The site on this heavy-metal-associated domain-containing protein from Marinilactibacillus posed a largely polar problem. It combined a helical face rich in glutamate with loops rich in serine and threonine, so a binder had to accommodate negative charge and pair with hydroxyl and backbone groups while finding little large hydrophobic surface to cover. All structures and outcomes described here were computed, and none was confirmed by experiment.

Target sequence: MKQQLTIKGMKCEGCVNNVQQNLASISTVEKVSVDLDNQTADVDSLTGITEEEAQEALAATAYQVTAIQ

Starting antibody Fv: VH: QVQLVQSGAEVKKPGASVKVSCRASGYRISERAISWVRQAPGQGLEWMGWISHVLGKTDYSQKLQGRVTMTTDTSTNTVYMELRTLQSDDTAVYYCARAYVLKNGDNLLLYLEVWGQGTTVTVSS VL: DVVMTQSPLSLPVTLGQPASISCRSSQSLLSSNGVNQLNWFQQGPGQSPRRLIYKASQRASGVPDRFSGSGSGTDFTLKISRVEAEDVGVYYCMQNLQQPLTFGGGTKVEIK

Predicted starting complex, target first:
Amino acid sequence: MKQQLTIKGMKCEGCVNNVQQNLASISTVEKVSVDLDNQTADVDSLTGITEEEAQEALAATAYQVTAIQ
Amino acid sequence: QVQLVQSGAEVKKPGASVKVSCRASGYRISERAISWVRQAPGQGLEWMGWISHVLGKTDYSQKLQGRVTMTTDTSTNTVYMELRTLQSDDTAVYYCARAYVLKNGDNLLLYLEVWGQGTTVTVSS
Amino acid sequence: DVVMTQSPLSLPVTLGQPASISCRSSQSLLSSNGVNQLNWFQQGPGQSPRRLIYKASQRASGVPDRFSGSGSGTDFTLKISRVEAEDVGVYYCMQNLQQPLTFGGGTKVEIK
Repeated sequence: MKQQLTIKGMKCEGCVNNVQQNLASISTVEKVSVDLDNQTADVDSLTGITEEEAQEALAATAYQVTAIQ
Repeated sequence: QVQLVQSGAEVKKPGASVKVSCRASGYRISERAISWVRQAPGQGLEWMGWISHVLGKTDYSQKLQGRVTMTTDTSTNTVYMELRTLQSDDTAVYYCARAYVLKNGDNLLLYLEVWGQGTTVTVSS
Repeated sequence: DVVMTQSPLSLPVTLGQPASISCRSSQSLLSSNGVNQLNWFQQGPGQSPRRLIYKASQRASGVPDRFSGSGSGTDFTLKISRVEAEDVGVYYCMQNLQQPLTFGGGTKVEIK
């Protein structure tokens, strides 16, 4: 299932890698592609993810999920 | 909203088996894992194991290995925990809890979030 | 197995006053990514547990901000800034760094 997340707080290339690693840690997530310019992450998962699940994976970071579509 | 509703109280004799059900609403059991935790009278919480339909994974605590089986029925959106060869020290309240799972290297990290109401199992002769 | 030790075992508190609960683990709960895998639960009288804190300091959804978690490695603290009547019950810490998941022995909070 393919979803796009809007993520607030990504400012540099290091942010891209950090977001990618944390979202990819969700056990049902198969692929993550982060776009710094658009402040988005594209997520491919087995069953879809929820906004809460994504935010908890990014907890303790400076990044906040603001939308998921 | 997410709810886990468990089957009713059971009274068993030593040597018998018990099968406790955990019916989910507000989500599909294929989307998240279920962990089981028990609490003996006046005691703390003891983790029993977990099952994930989507990940195809089941792990049991070593203490219960060989006596416990966890299964899913996606048609009824229900998870089952069966404990065999019951002894008096298996008397406890049994909880199911929804878990989401993060990867950490080769390990899986379980976060217990929504809990069922509990099922009292009494083992007495 | 990771052994989790809570103190105190019983904590009588006055309404509106702060409360503090300690949890210690037999080994570090820092994951390789630097995240403390320590959780707090509250179990009210006759109720099932509910999650308060995950990743040592992150409040679960719907948990009032009077609850806060802190600590790192092997020493962790749950604080209630102003105890309310609904805060009575038994509090458990739990590590989820490795299986089996293990809980502290519990701290009973009651109004004196």

Residues of the binder are marked HC (heavy chain) or LC (light chain), and unmarked residues belong to the target. Numbering is sequential along each chain and follows no antibody scheme. In the starting model, CDR-H3 ran along A24 to S27, CDR-H2 lay against S27, T28, L46 and T47, and CDR-H1 reached T50 and E53. The light chain covered E56 to A60. Each variant was built on, and compared with, the best design up to that point, called the reference, which was initially the starting Fv.

Once HC S52L was made, the predicted interaction with the target was preserved at about the reference level. The serine, in CDR-H2, had no stable contact, and the leucine only grazed S27 and T28. HC L102 gained a contact with A57, and LC K55 with A59, without evident benefit. The larger side chain appeared to be tolerated at the rim of the interface, and the reference was retained.

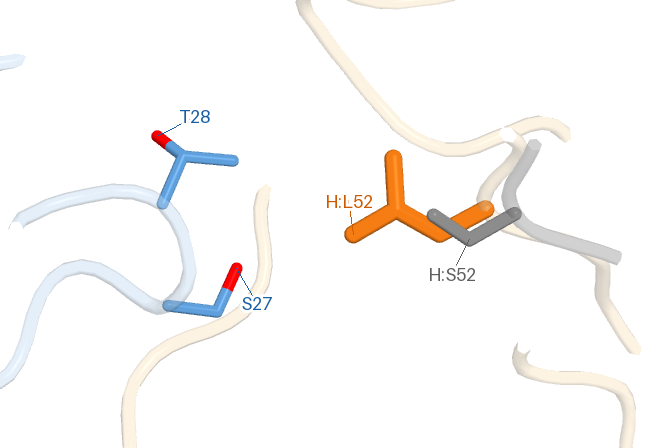
Close-up of HC S52L, with the old side chain in gray, the new one in orange and target residues S27 and T28 in blue. Dashes in these pictures mark polar contacts in a single prediction; a bond that most other predictions lack is treated as absent in the text.

For the LC Y54N variant, the predicted affinity declined sharply. This framework tyrosine had rested against E56 and A59, whereas with asparagine no reliable binding pose was obtained, so no new contacts could be described. A small polar amide cannot reproduce the broad face of an aromatic ring, which may have been needed to seat the light chain on the target. The change was discarded.

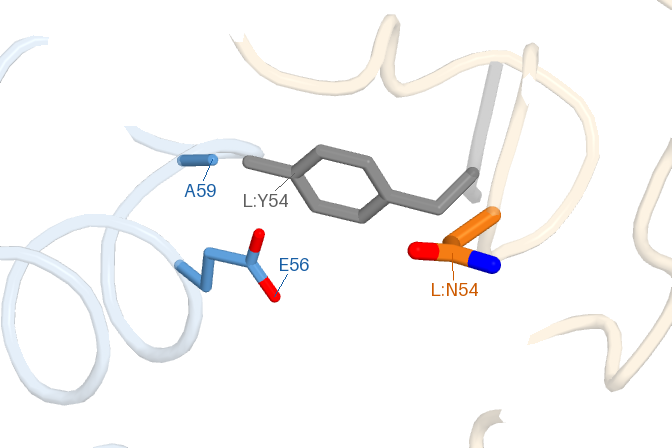
Close-up of LC Y54N with target residues E56 and A59.

Next to the reference, the HC L55F + Y100V variant was predicted to bind worse. In CDR-H2, phenylalanine extended the leucine's contact with S27 to T28 and L46. In CDR-H3, valine touched E53 but gave up the tyrosine's hydrogen bond and packing with E56. HC V54 also lost T47, and HC E113 came close to the like charge of E52. The decline could not be assigned to either change alone, and neither was kept.

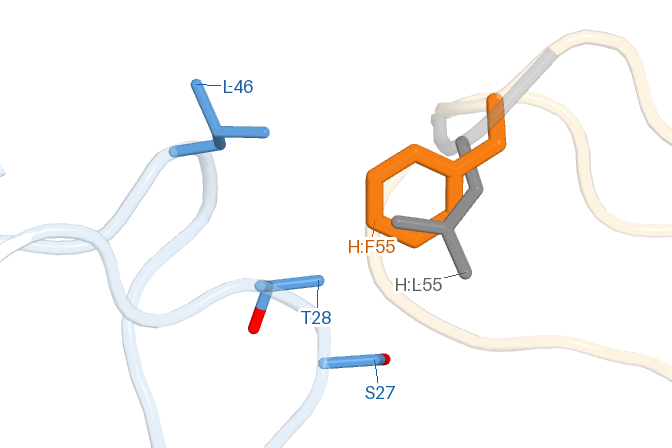
Close-up of HC L55F with target residues S27, T28 and L46.

Binding was computed to be tighter for HC S52L + E113M. The CDR-H3 glutamate had sat near E56, placing two negative charges together, while the methionine lay against E52. HC L52 again made only marginal contact, with S27. Nearby, HC R32 gained hydrogen bonds to T47 and the G48 backbone, and HC Y100 gained packing on E53 while losing its hydrogen bond to E56. Because HC S52L alone had been neutral, the gain probably came from HC E113M and the relief of charge repulsion. Both changes entered the reference.

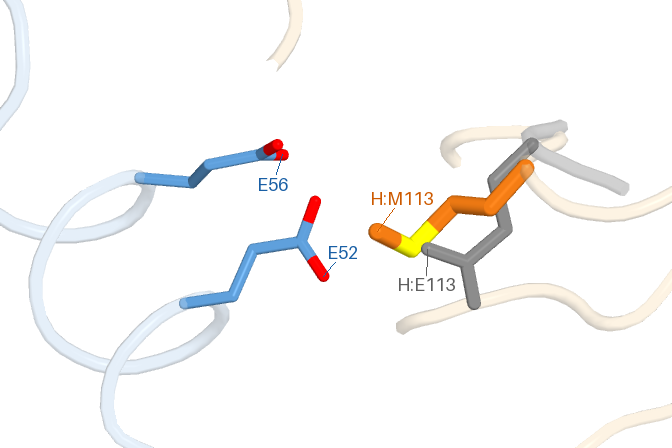
Close-up of HC E113M with target residues E52 and E56.

With HC E31R in place, the modelled interaction was undermined. Both side chains at this CDR-H1 position lay against T47, so the contacts did not explain the result. A long cation may have been poorly suited to a position directly beside HC R32. The reference kept its glutamate.

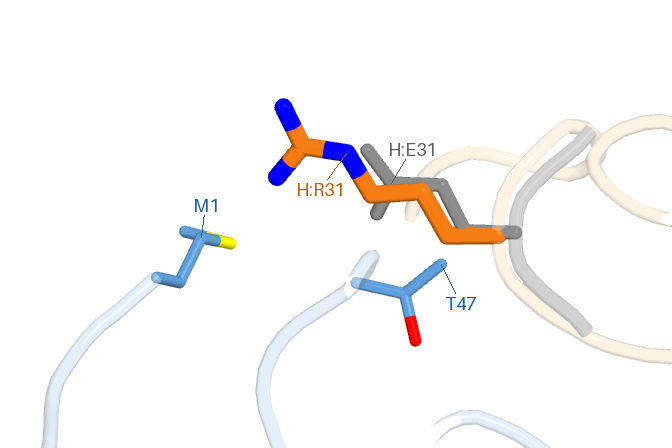
Close-up of HC E31R with target residues M1 and T47.

For the HC Y100P variant, the computed affinity fell. In the reference, the tyrosine packed against E53 and E56 and hydrogen-bonded to the backbone of E53 and A57; proline held no lasting contact. New contacts from HC L102 to S25, HC K103 to the V29 backbone and HC M113 to E56 did not compensate. Proline probably reached too little of the helix and may also have constrained CDR-H3. It was not adopted.

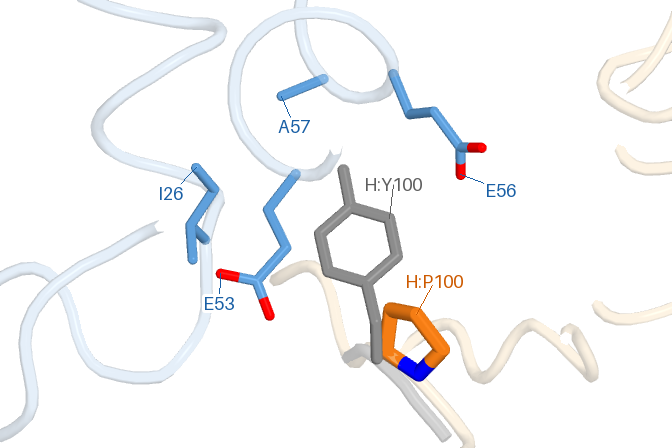
Close-up of HC Y100P with target residues I26, E53, E56 and A57.

Compared with the reference, the HC L55T variant was expected to bind about equally well. The leucine's packing on S27 gave way to a faint contact between threonine and L46. That a smaller, more polar residue served as well suggested that this CDR-H2 contact contributed little. The reference was unchanged.

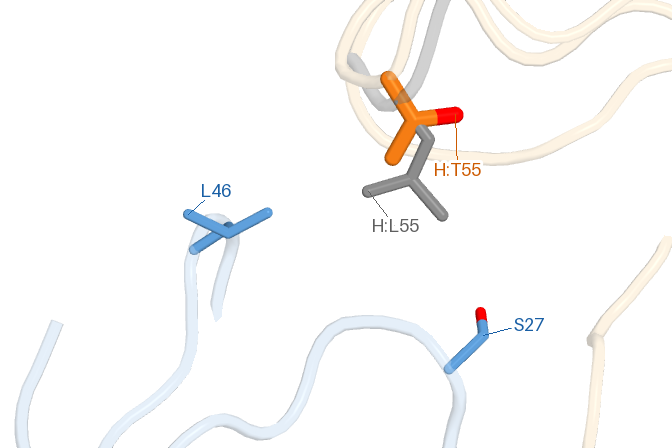
Close-up of HC L55T with target residues S27 and L46.

Weaker binding was computed for HC K103I. Isoleucine preserved the backbone-to-backbone hydrogen bond between CDR-H3 and S25, as well as the contact with S27, but lost the lysine's hydrogen bond to the A24 backbone and its packing on S25. Carbonyls exposed at the end of a helix suit a long, positively charged donor, a role that a branched hydrocarbon cannot fill. This probably accounted for the loss, and lysine was retained.

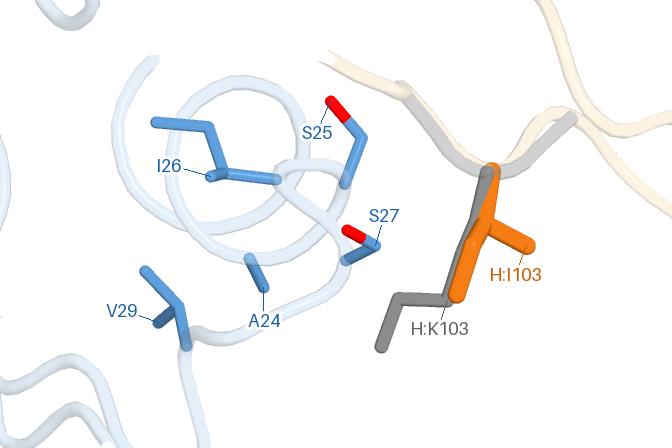
Close-up of HC K103I with target residues A24 to S27 and V29.

Once HC V54Y was introduced, the predicted interaction was weakened. The CDR-H2 valine had fitted against L46 and T47. Tyrosine kept L46, reached T28 and formed a hydrogen bond to S27, but no longer touched T47, and HC Y100 lost its bond to the A57 backbone. The compact valine apparently suited the surface at T47 better than a bulky ring, despite the added hydrogen bond, and it remained in the reference.

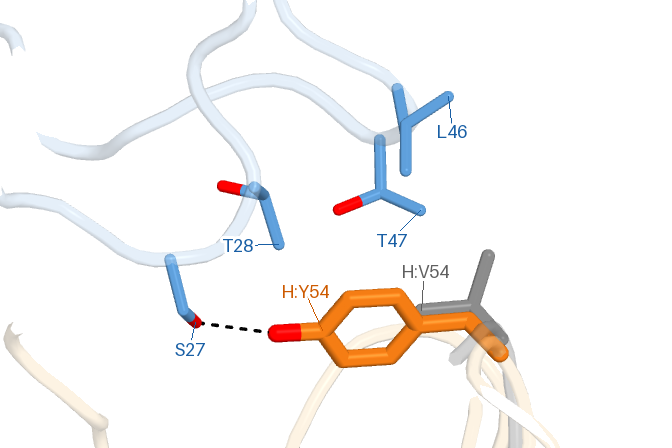
Close-up of HC V54Y with target residues S27, T28, L46 and T47.

For the HC E31D variant, the predicted affinity improved. Aspartate maintained the packing on T47 and added a hydrogen bond to it from the binder's backbone. Shortening the side chain by one methylene while keeping its charge may have allowed CDR-H1 to settle closer to the target loop. HC Y100 lost its bond to the A57 backbone here too, which suggested that this bond was dispensable. The variant became the reference.

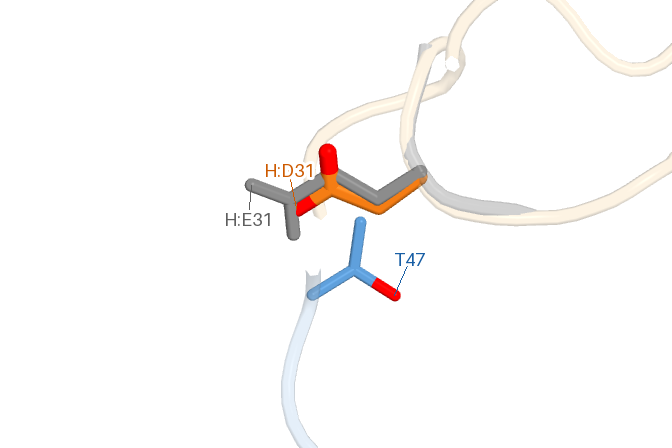
Close-up of HC E31D with target residue T47.

Next to this reference, the HC D31L variant bound worse in the prediction. Leucine still lay against T47, but the backbone hydrogen bond disappeared. Since glutamate, arginine and leucine all touched T47 without forming that bond, the advantage of aspartate seemed to lie in the loop geometry permitted by a short acidic side chain. Aspartate was kept.

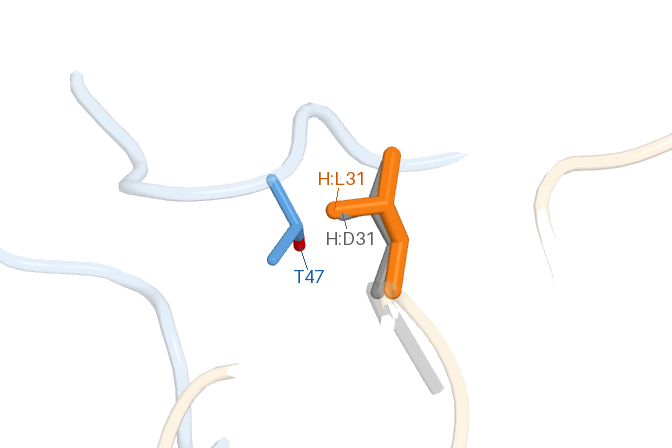
Close-up of HC D31L with target residue T47.

The computation gave tighter binding for HC Y100L. Leucine retained the packing on E53 while giving up the tyrosine's packing and hydrogen bond with E56. Its neighbors gained contacts: HC L102 with A57, HC M113 with E56, and LC K55 with the A59 backbone. A medium-sized aliphatic residue may have let both chains close around the helix while still reaching E53, which proline had not done. Valine had also reached E53, but had been tested only alongside another change. HC Y100L was carried forward.

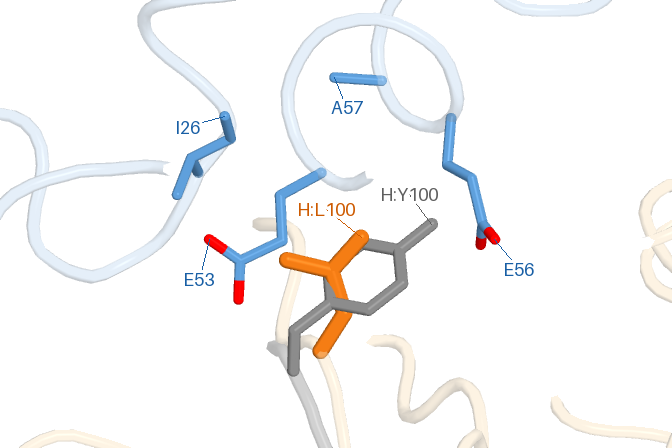
Close-up of HC Y100L with target residues I26, E53, E56 and A57.

After HC L55M was made, the modelled interaction remained much as in the reference. Methionine covered S27 and T28 just as leucine did in this background, and HC M113 lost its contact with E56 at no apparent cost. Together with the threonine result, this indicated a permissive position. Leucine stayed.

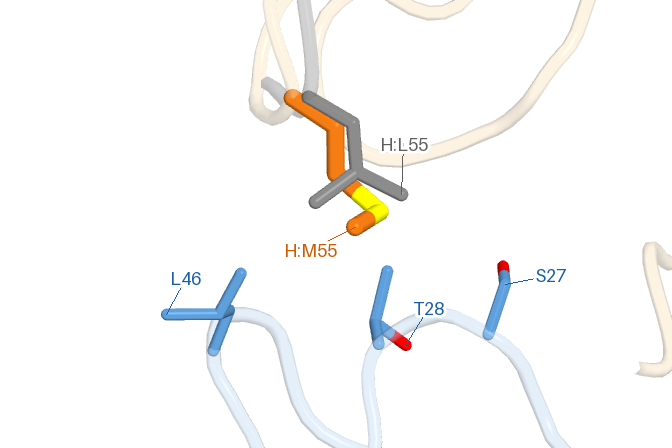
Close-up of HC L55M with target residues S27, T28 and L46.

For the HC D31E + LC K55R variant, the expected affinity declined. Returning to glutamate removed the backbone hydrogen bond to T47. In CDR-L2, lysine had hydrogen-bonded to the backbone of E56, A57 and A59 and packed on A59, whereas arginine merely brushed these residues and A60. The compact ammonium group may have fitted the carbonyls at the helix end better than a flat guanidinium. However, glutamate was already known to fare worse than aspartate at HC position 31, so the cost of the arginine was not established. Neither change was kept.

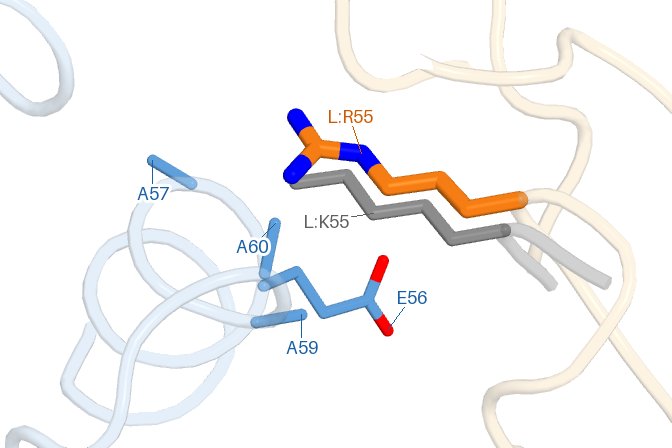
Close-up of LC K55R with target residues E56, A57, A59 and A60.

Relative to the reference, the HC R32Q variant was predicted to bind less well. This CDR-H1 arginine had packed against E53 and formed a salt bridge with it, while hydrogen-bonding to T47 and the G48 backbone. Glutamine, shorter and neutral, scarcely reached E53, and the adjacent backbone bond from HC D31 to T47 was also lost. Arginine thus appeared to tie the target's loop and acidic helix to the binder together, and it was retained.

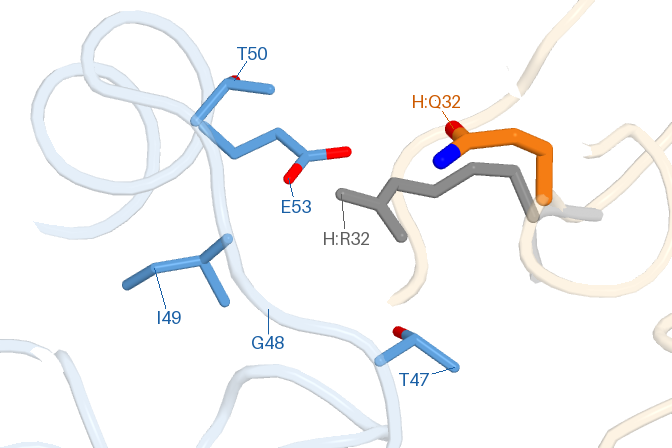
Close-up of HC R32Q with target residues T47 to T50 and E53.

Essentially unaltered binding was computed for LC S61G. The CDR-L2 serine had only skimmed E52, and glycine made no persistent contact. HC M113 again lost E56 without a penalty. The serine seemed too peripheral to matter, and the reference stood.

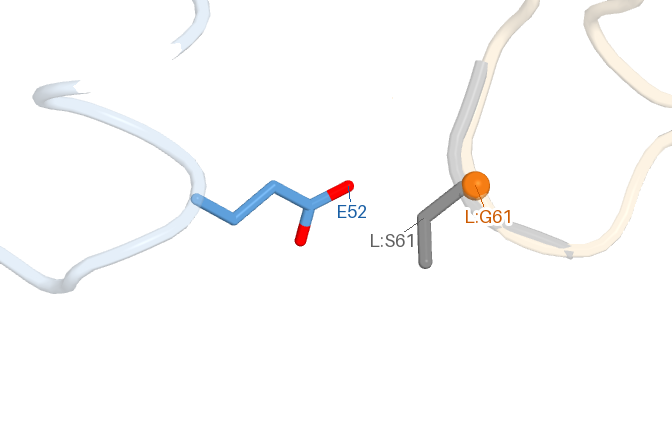
Close-up of LC S61G with target residue E52.

Once HC I34V was made, the predicted interaction was about the same as in the reference. Neither residue at this CDR-H1 position engaged the target consistently, and removing a single methyl group presumably left the loop undisturbed. The change was not taken up.

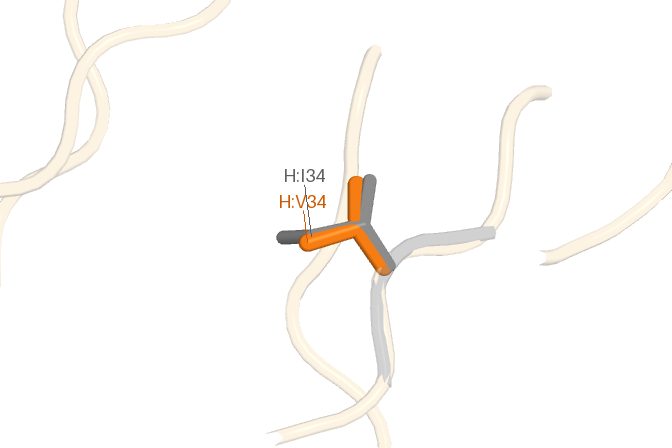
Close-up of HC I34V, with no target residue near enough to be drawn.

For the LC Y54F variant, the predicted affinity held steady. Phenylalanine rested on E56 and A59 as tyrosine had, and LC Q58 gained a contact with A60. Set against the large loss with asparagine, this implied that the ring mattered and its hydroxyl did not. Tyrosine remained in the reference.

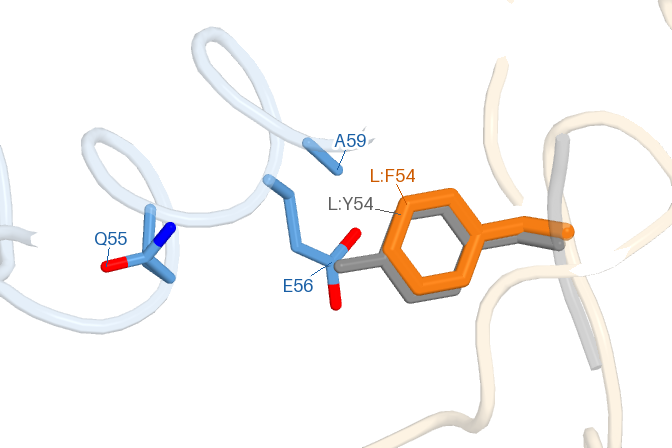
Close-up of LC Y54F with target residues Q55, E56 and A59.

The best design overall carried HC E31D + S52L + Y100L + E113M on an unchanged light chain. It was predicted to bind far better than the starting Fv, with a confidently modelled interface.

Final design: VH: QVQLVQSGAEVKKPGASVKVSCRASGYRISDRAISWVRQAPGQGLEWMGWILHVLGKTDYSQKLQGRVTMTTDTSTNTVYMELRTLQSDDTAVYYCARALVLKNGDNLLLYLMVWGQGTTVTVSS VL: DVVMTQSPLSLPVTLGQPASISCRSSQSLLSSNGVNQLNWFQQGPGQSPRRLIYKASQRASGVPDRFSGSGSGTDFTLKISRVEAEDVGVYYCMQNLQQPLTFGGGTKVEIK

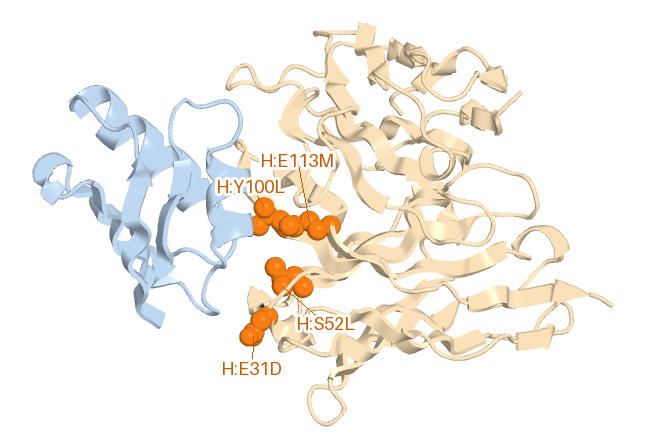
The whole final complex, with the target in pale blue, the binder in pale orange and the side chains that differ from the start as orange spheres.

Overall, the predictions favored meeting the acidic helix with cationic and nonpolar side chains. In the final model, HC R32 and HC R98 formed salt bridges with E53, and LC R51 with E56, although only HC R32 was varied. Leucine at HC position 100 covered E53, methionine at HC position 113 lay over E52 and E56, and an aromatic ring at LC position 54 rested on E56 and A59. At T47, the preference was for compact residues, aspartate at HC position 31 and valine at HC position 54. Exposed target backbone was met by lysines, HC K103 at A24 and, on less certain evidence, LC K55 at E56 to A59, while the CDR-H3 backbone paired with S25 and S27.

HC positions 34, 52 and 55 and LC position 61 tolerated the single changes tried, without predicted gain. The predictions argued against an acid near E56, proline at HC position 100, a bulky ring at HC position 54, arginine or leucine at HC position 31, and loss of the long cations at HC positions 32 and 103. They argued most strongly against replacing the ring at LC position 54 with a small polar side chain.